Client: The target is YsmB, an HTH-type transcriptional regulator from Bacillales, and the site is a mostly helical surface with adjoining loops.

Target: MSERFPEYVIQIEQRLRQIAAIVRRKGRQLLDSYGITPPQFDALLILNREGTLTIGDLSNRLYLAYSTTTDLVDRLERAQLVARQRDHQDRRVVRVQLLPAGAELIERVLDARRAYLQRTLQHLEPEEHAQVLRVLDILYTHMEN

Starting minibinder, 63 residues: SDVERADRYAERYLNSGEPSEAAERILDRMFETKRGTPEYVELAREFAELMAAYYEEQERRRR

The predicted pose of the binder on its target:
Amino acid sequence: MSERFPEYVIQIEQRLRQIAAIVRRKGRQLLDSYGITPPQFDALLILNREGTLTIGDLSNRLYLAYSTTTDLVDRLERAQLVARQRDHQDRRVVRVQLLPAGAELIERVLDARRAYLQRTLQHLEPEEHAQVLRVLDILYTHMEN
Amino acid sequence: SDVERADRYAERYLNSGEPSEAAERILDRMFETKRGTPEYVELAREFAELMAAYYEEQERRRR
């Protein structure tokens, strides 16, 4: 096969694929260790960012069917990560509230992810941290279509 | 839109999803296609449908 690309392009493409696969695997393993699925963790993040939401609002943000979202919320409530409450103005409306345990779980997951990254970054000199950020920012900015 | 749904699913998948040859193939094609084109929108719709079925089934089994 002919070399249509400089060696550094080939090597960078390979490293990006390898790193992406590792990030995905570690993220999956981490969520599995807490007994929570990616959509469930996403729901906790949404509630943490946006506050109390109706099940319909949450369904829309998750892009899951209403019934699927209800089942997801049932599981989170059984785990005491969220609580349902009826709306004061319309008792037919059910709102989902993030509980302190849910916020703590988010923090533990994010901290574990960062601790994993910190162990990797310890192989870099302090000056190199800024260089990595700069290069990643350039790549991210120019790789979006 | 289908593109917005695909974007959300892609983020979720790439951060913590199980490896899937079908999902990877569609994402590779989307990467090679300019956003906003009819081709990109169709790829985005295809990806969104694949991942919707996957996440719906995943949550169904976790009851």
């Amino acid at each position: 096969m002919s070399e249509r690309f400089p060696e550094y392009v080939i090597q960078i493409e390979q490293r990006l694929r390898q790193i992406a696969a590792i990030v995905r695997r570690k993220g999956r393993q981490l969520l599995d260790s807490y007994g929570i699925t990616p959509p469930q963790f996403d729901a906790l993040l949404i509630l943490n960012r946006e506050g109390t939401l109706t099940i319909g609002d949450l369904s829309n943000r998750l892009y899951l069917a209403y019934s699927t979202t209800t089942d997801l919320v049932d599981r989170l409530e059984r785990a005491q990560l969220v609580a349902r409450q009826r709306d004061h103005q319309d008792r037919r409306v059910v709102r989902v509230q993030l509980l302190p345990a849910g916020a703590e779980l988010i923090e533990r997951v994010l901290d574990a992810r960062r601790a994993y990254l910190q162990r990797t970054l310890q192989h870099l000199e302090p000056e190199e941290h800024a260089q990595v950020l700069r290069v990643l920012d350039i790549l991210y900015t120019h790789m979006e279509n | 839109s289908d593109v917005e749904r695909a974007d959300r699913y892609a983020e979720r998948y790439l951060n913590s999803g199980e490896p899937s040859e079908a999902a990877e193939r569609i994402l590779d094609r989307m990467f090679e296609t300019k956003r906003g084109t009819p081709e990109y929108v169709e790829l985005a719709r295809e990806f969104a449908e694949l991942m919707a079925a996957y996440y719906e089934e995943q949550e169904r089994r976790r009851r």

Consultant: Every structure here, like every gain or loss, is a computational estimate rather than a measurement. In the binder's first helix, R5, R8 and Y9 rest against target Y63, while R8 and R12 pair with target D42. Binder E18 and E24 meet target R28 and R24, respectively, and the third helix lies across target T37, P39 and T68. Each candidate is compared with the template, the best design so far.

Client: What does R5→I + R8→H do?

Consultant: It ranks worse. Both arginines lean on target Y63, and R8 also supplies a salt bridge. The candidate has no reliable modelled pose, so the replacements' contacts are unknown.

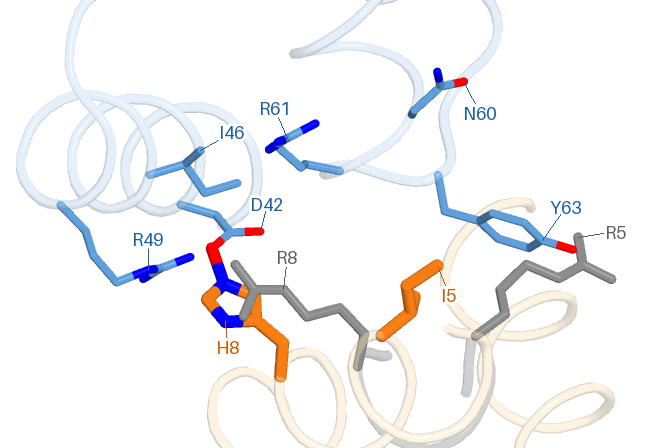
R5→I + R8→H near target D42 and Y63, with old side chains gray, new ones orange and target residues blue. The close-ups each come from a single predicted structure, whose polar contacts are dashed; the description keeps to bonds found in a majority of the models.

Client: And R8→H + E18→G + P19→D?

Consultant: This underperforms in silico and cannot be placed confidently. It removes the charged partners of target D42 and R28, plus a loop proline, but their effects cannot be separated.

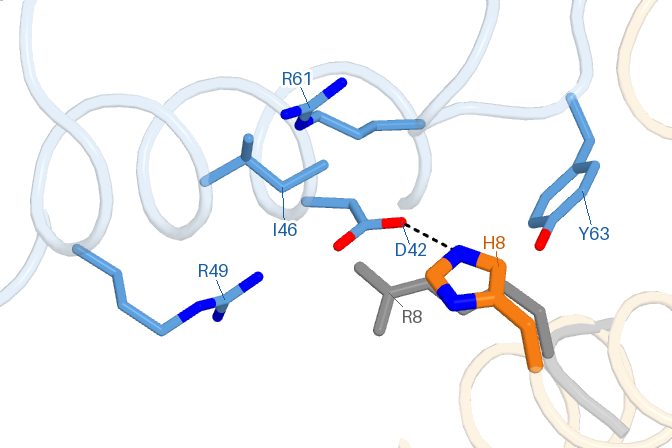
R8→H beside target D42, R49 and Y63.

Client: What about L14→A + S16→Y, in the first helix?

Consultant: It is predicted to strengthen binding greatly and becomes the template. Where serine meets only target G27, tyrosine also covers L31, P38 and F41 and hydrogen-bonds to R113, as binder N15 now does too. Position 14 stays marginal, so filling this largely nonpolar patch is the likelier cause, though neither substitution is tested alone.

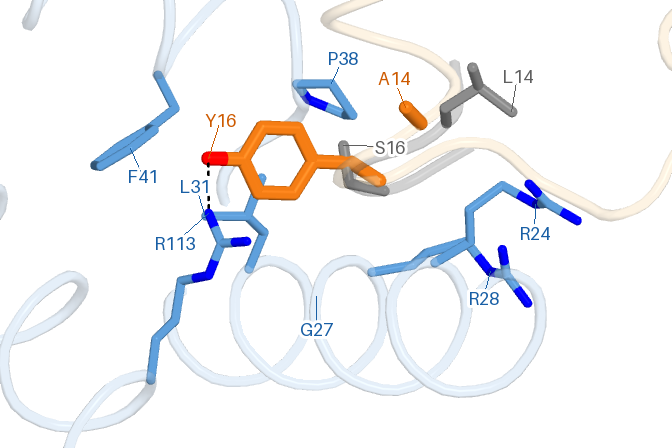
L14→A + S16→Y among target R24, L31, P38, F41 and R113.

Client: How does E4→D + E18→L fare?

Consultant: It ranks far worse, with no dependable pose. Binder E4 only grazes target Y63, while E18 pairs with target R28. Leucine cannot keep that salt bridge, but this need not be the cause.

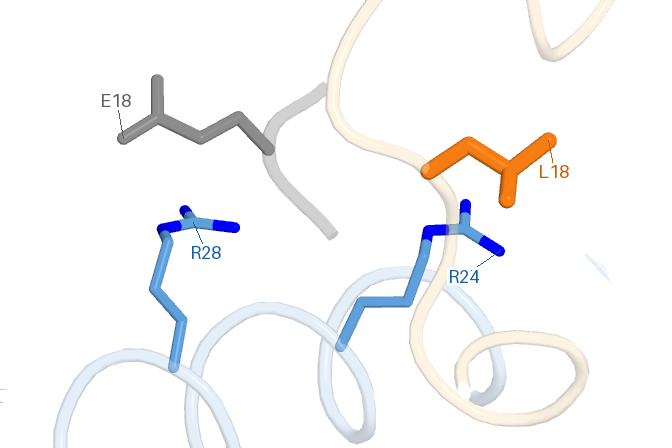
E18→L laid onto the template's pose, near target R24 and R28.

Client: And E18→G + P19→D in the loop?

Consultant: It is predicted to weaken binding. Target R28 loses both its salt bridge and a hydrogen bond from the binder's G17 backbone, while the new aspartate merely brushes target R25. The loop seems to lose its hold without compensation.

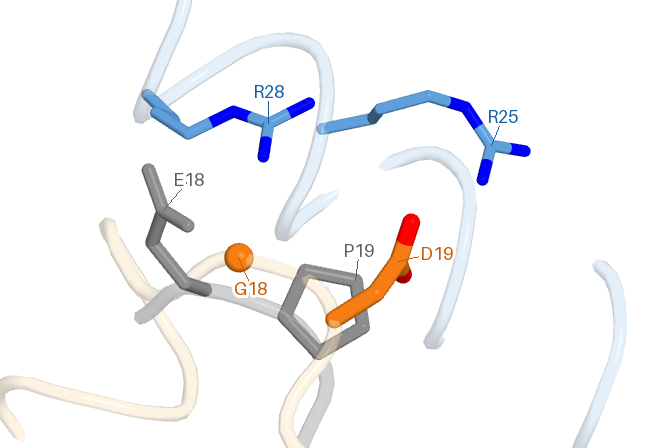
E18→G + P19→D beside target R25 and R28.

Client: What happens with A14→G + E18→W?

Consultant: It underperforms badly in silico, and its placement is uncertain. Alanine's light contact with target V23 and R24 is little to lose, but glycine may loosen the helix, while bulky tryptophan replaces the charged partner of target R28.

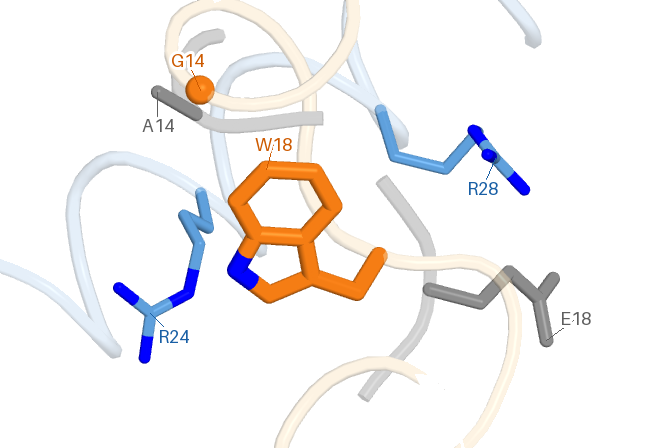
A14→G + E18→W near target R24 and R28.

Client: How about N15→M + Y16→Q + E56→K?

Consultant: That is predicted to be very harmful, leaving no trustworthy pose. It replaces both hydrogen-bond partners of target R113, removes the ring covering the nonpolar patch, and reverses the charge of a glutamate bonded to target T68 and the A65 backbone. Any of these could matter.

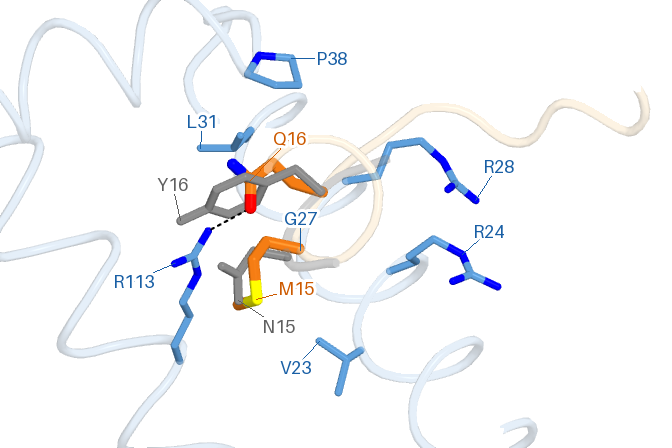
N15→M + Y16→Q near target L31, P38 and R113.

Client: And Y9→S + T33→H + E59→T?

Consultant: It ranks far worse, without a clear docking position. In the template, Y9 lies against target Y63, the T33 backbone bonds to target N145, and E59 bonds to target T37 and Q40. Serine and threonine may be too short to reach.

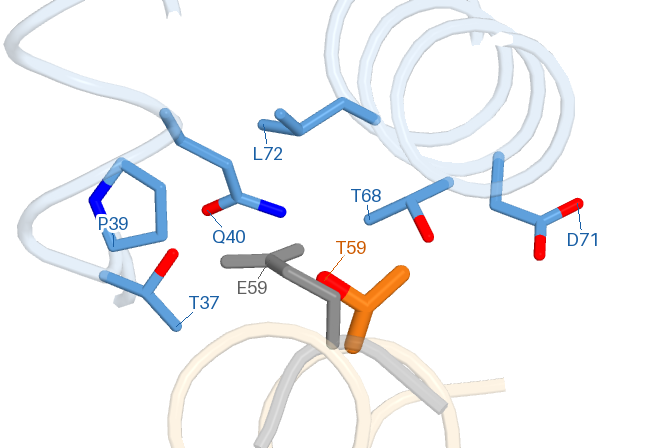
E59→T facing target T37, Q40 and T68.

Client: What does E18→G + Q58→L + R62→S give?

Consultant: It outperforms the template in silico and replaces it. Serine 62 hydrogen-bonds to target Q40 and removes a positive charge beside target R75, while position 58 still makes only glancing contact. Target R28 loses its bonds to the loop but gains one from binder Y54; binder Y16 and E56 each lose a hydrogen bond. Reduced repulsion and the new bonds may outweigh those losses.

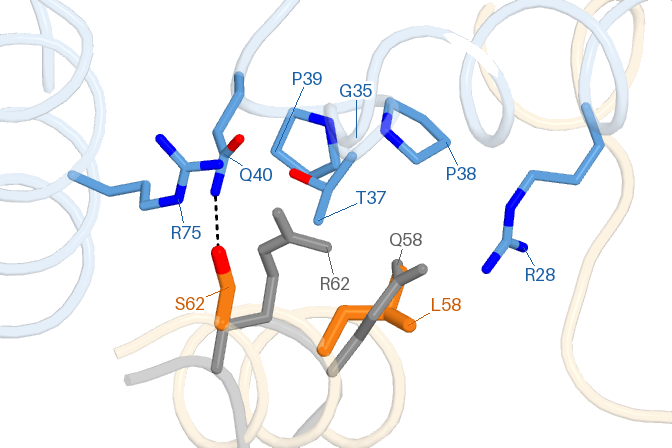
Q58→L + R62→S near target T37, Q40 and R75.

Client: What about M30→S + E59→S?

Consultant: It is predicted to be harmful. Glutamate 59 hydrogen-bonds to target T37 and Q40 and lies against T68 and L72, whereas serine hardly reaches that surface. Lost reach is a plausible cause, though replacing M30, which has no steady target contact, could affect the binder's fold.

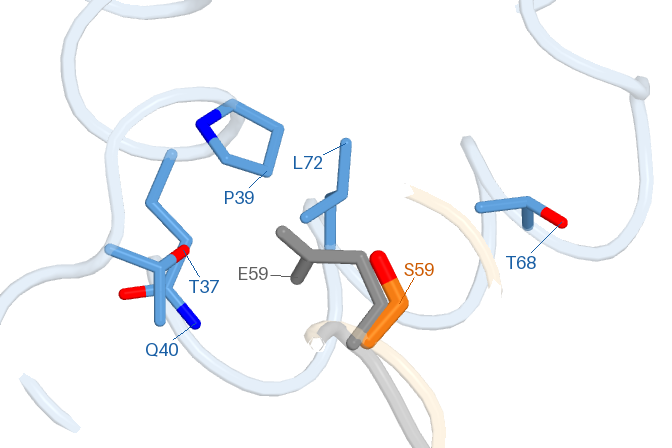
E59→S beside target T37, Q40, T68 and L72.

Client: And R8→I + Y16→D + L58→S?

Consultant: It is predicted to weaken binding sharply, and no reliable pose emerges. Isoleucine cannot pair with target D42, and aspartate probably suits target L31 and P38 poorly compared with a ring. Binder L58 has only faint contacts to lose.

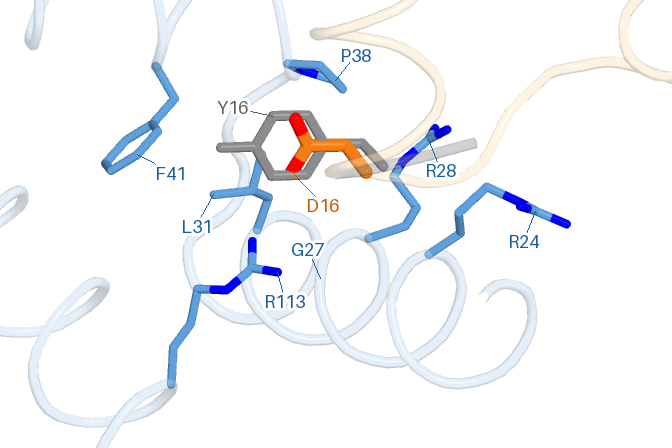
Y16→D laid onto the template's pose, near target L31, P38 and F41.

Client: How does Y54→L + R63→E do?

Consultant: It ranks far worse and has no convincing placement. Leucine lacks the hydroxyl for bonding to target R28, and glutamate would plausibly turn the salt bridge with target D71 into repulsion.

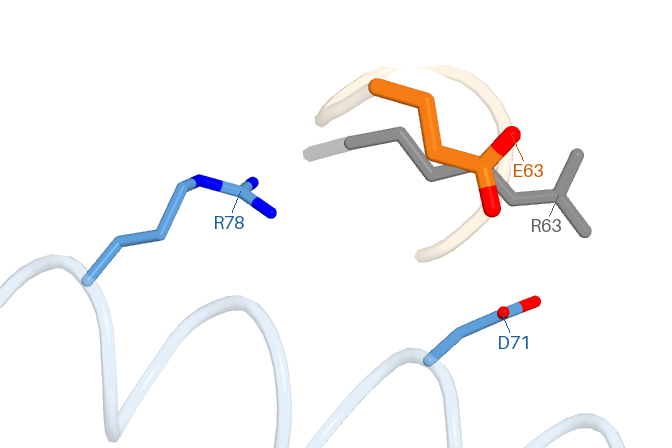
R63→E laid onto the template's pose, beside target D71 and R78.

Client: What about R8→H + R12→L?

Consultant: This is predicted to be helpful, and both are carried forward. Two salt bridges to target D42 give way to a histidine hydrogen bond and leucine packing. Binder Y9 gains a bond to the target's L62 backbone, and binder E24 pairs with target R17, suggesting a small shift in fit. R8→H also appears in two earlier losing candidates, so its company seems to matter.

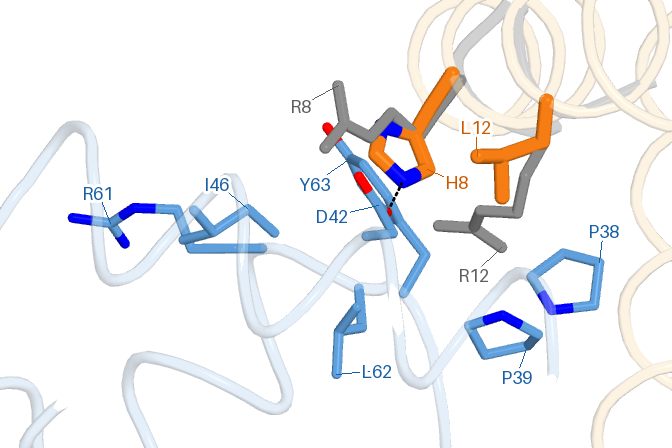
R8→H + R12→L around target P38, D42 and Y63.

Client: And P19→D + S20→Q?

Consultant: It ranks better and becomes the template. Neither old residue steadily touches the target, nor does the glutamine, but aspartate forms salt bridges with target R24 and R25. Binder Y13 also gains a hydrogen bond to that R24. Matching charges probably helps, although the same aspartate makes no such bridges on an earlier template.

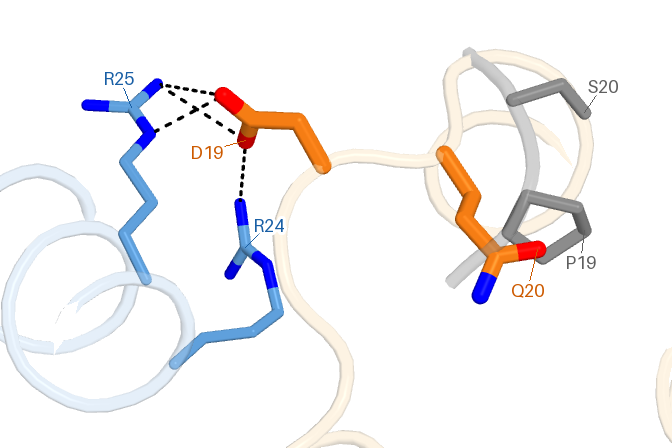
P19→D + S20→Q by target R24 and R25, with the old binder laid onto the new pose.

Client: What does A14→L + D19→K + E59→D do?

Consultant: It underperforms severely in silico. Lysine loses the bridges to target R24 and R25. The shorter acid at 59 keeps target R75 but drops T37 and Q40, while leucine 14 remains peripheral. Both charge and reach may contribute.

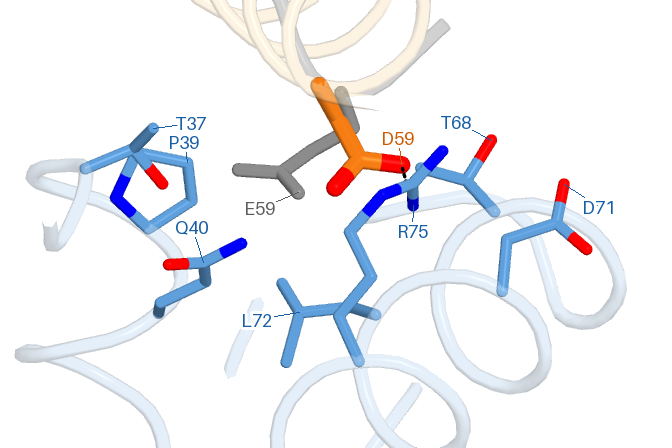
E59→D among target T37, Q40 and R75.

Client: And Y13→F + A14→G?

Consultant: It is predicted to weaken binding greatly, with no secure pose. Phenylalanine lacks the hydroxyl for bonding to target R24, and glycine may destabilize the helix where alanine lightly touches the target.

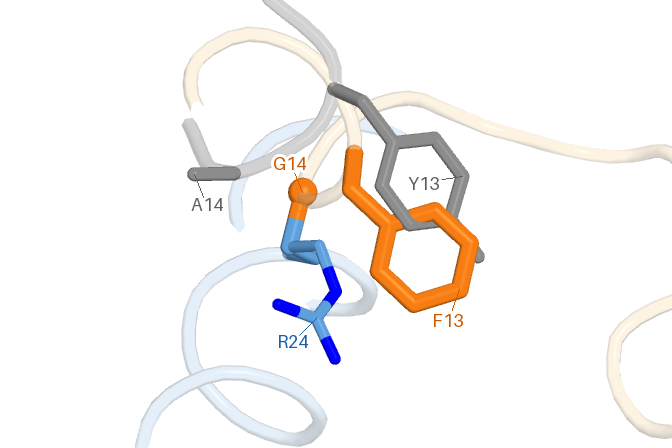
Y13→F + A14→G beside target R24.

Client: Which design is best overall?

Consultant: The one carrying R8→H + R12→L + L14→A + S16→Y + E18→G + P19→D + S20→Q + Q58→L + R62→S. It ranks far better than the start, with a confidently predicted interface.

Final design: SDVERADHYAELYANYGGDQEAAERILDRMFETKRGTPEYVELAREFAELMAAYYEELERRSR

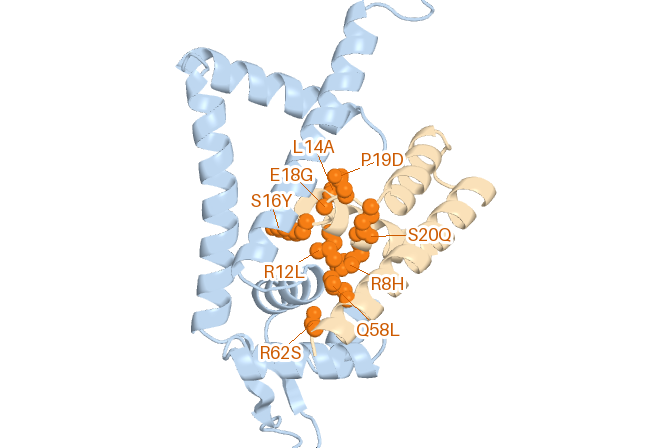
The final complex, with the target pale blue, the binder pale orange and side chains that differ from the start as orange spheres.

Client: What does this target want from a binder?

Consultant: Substitutions come in groups, so individual preferences are inferences. In the first helix, the predictions favor tyrosine at 16 over target L31, P38 and F41, tyrosines at 9 and 13 against target Y63 and R24, and histidine 8 with leucine 12 at target D42. In the loop, they favor an acid at 19 that can reach target R24 and R25.

Toward the binder's end, they favor Y54 for target R28, E56 for target T68, full-length glutamate at 59 for target T37 and Q40, a small neutral residue at 62 beside target R75, and R63 for target D71. They disfavor candidates with glycine at 14, no ring at 16, a shorter side chain at 59, or reversed charges at 19, 56 or 63.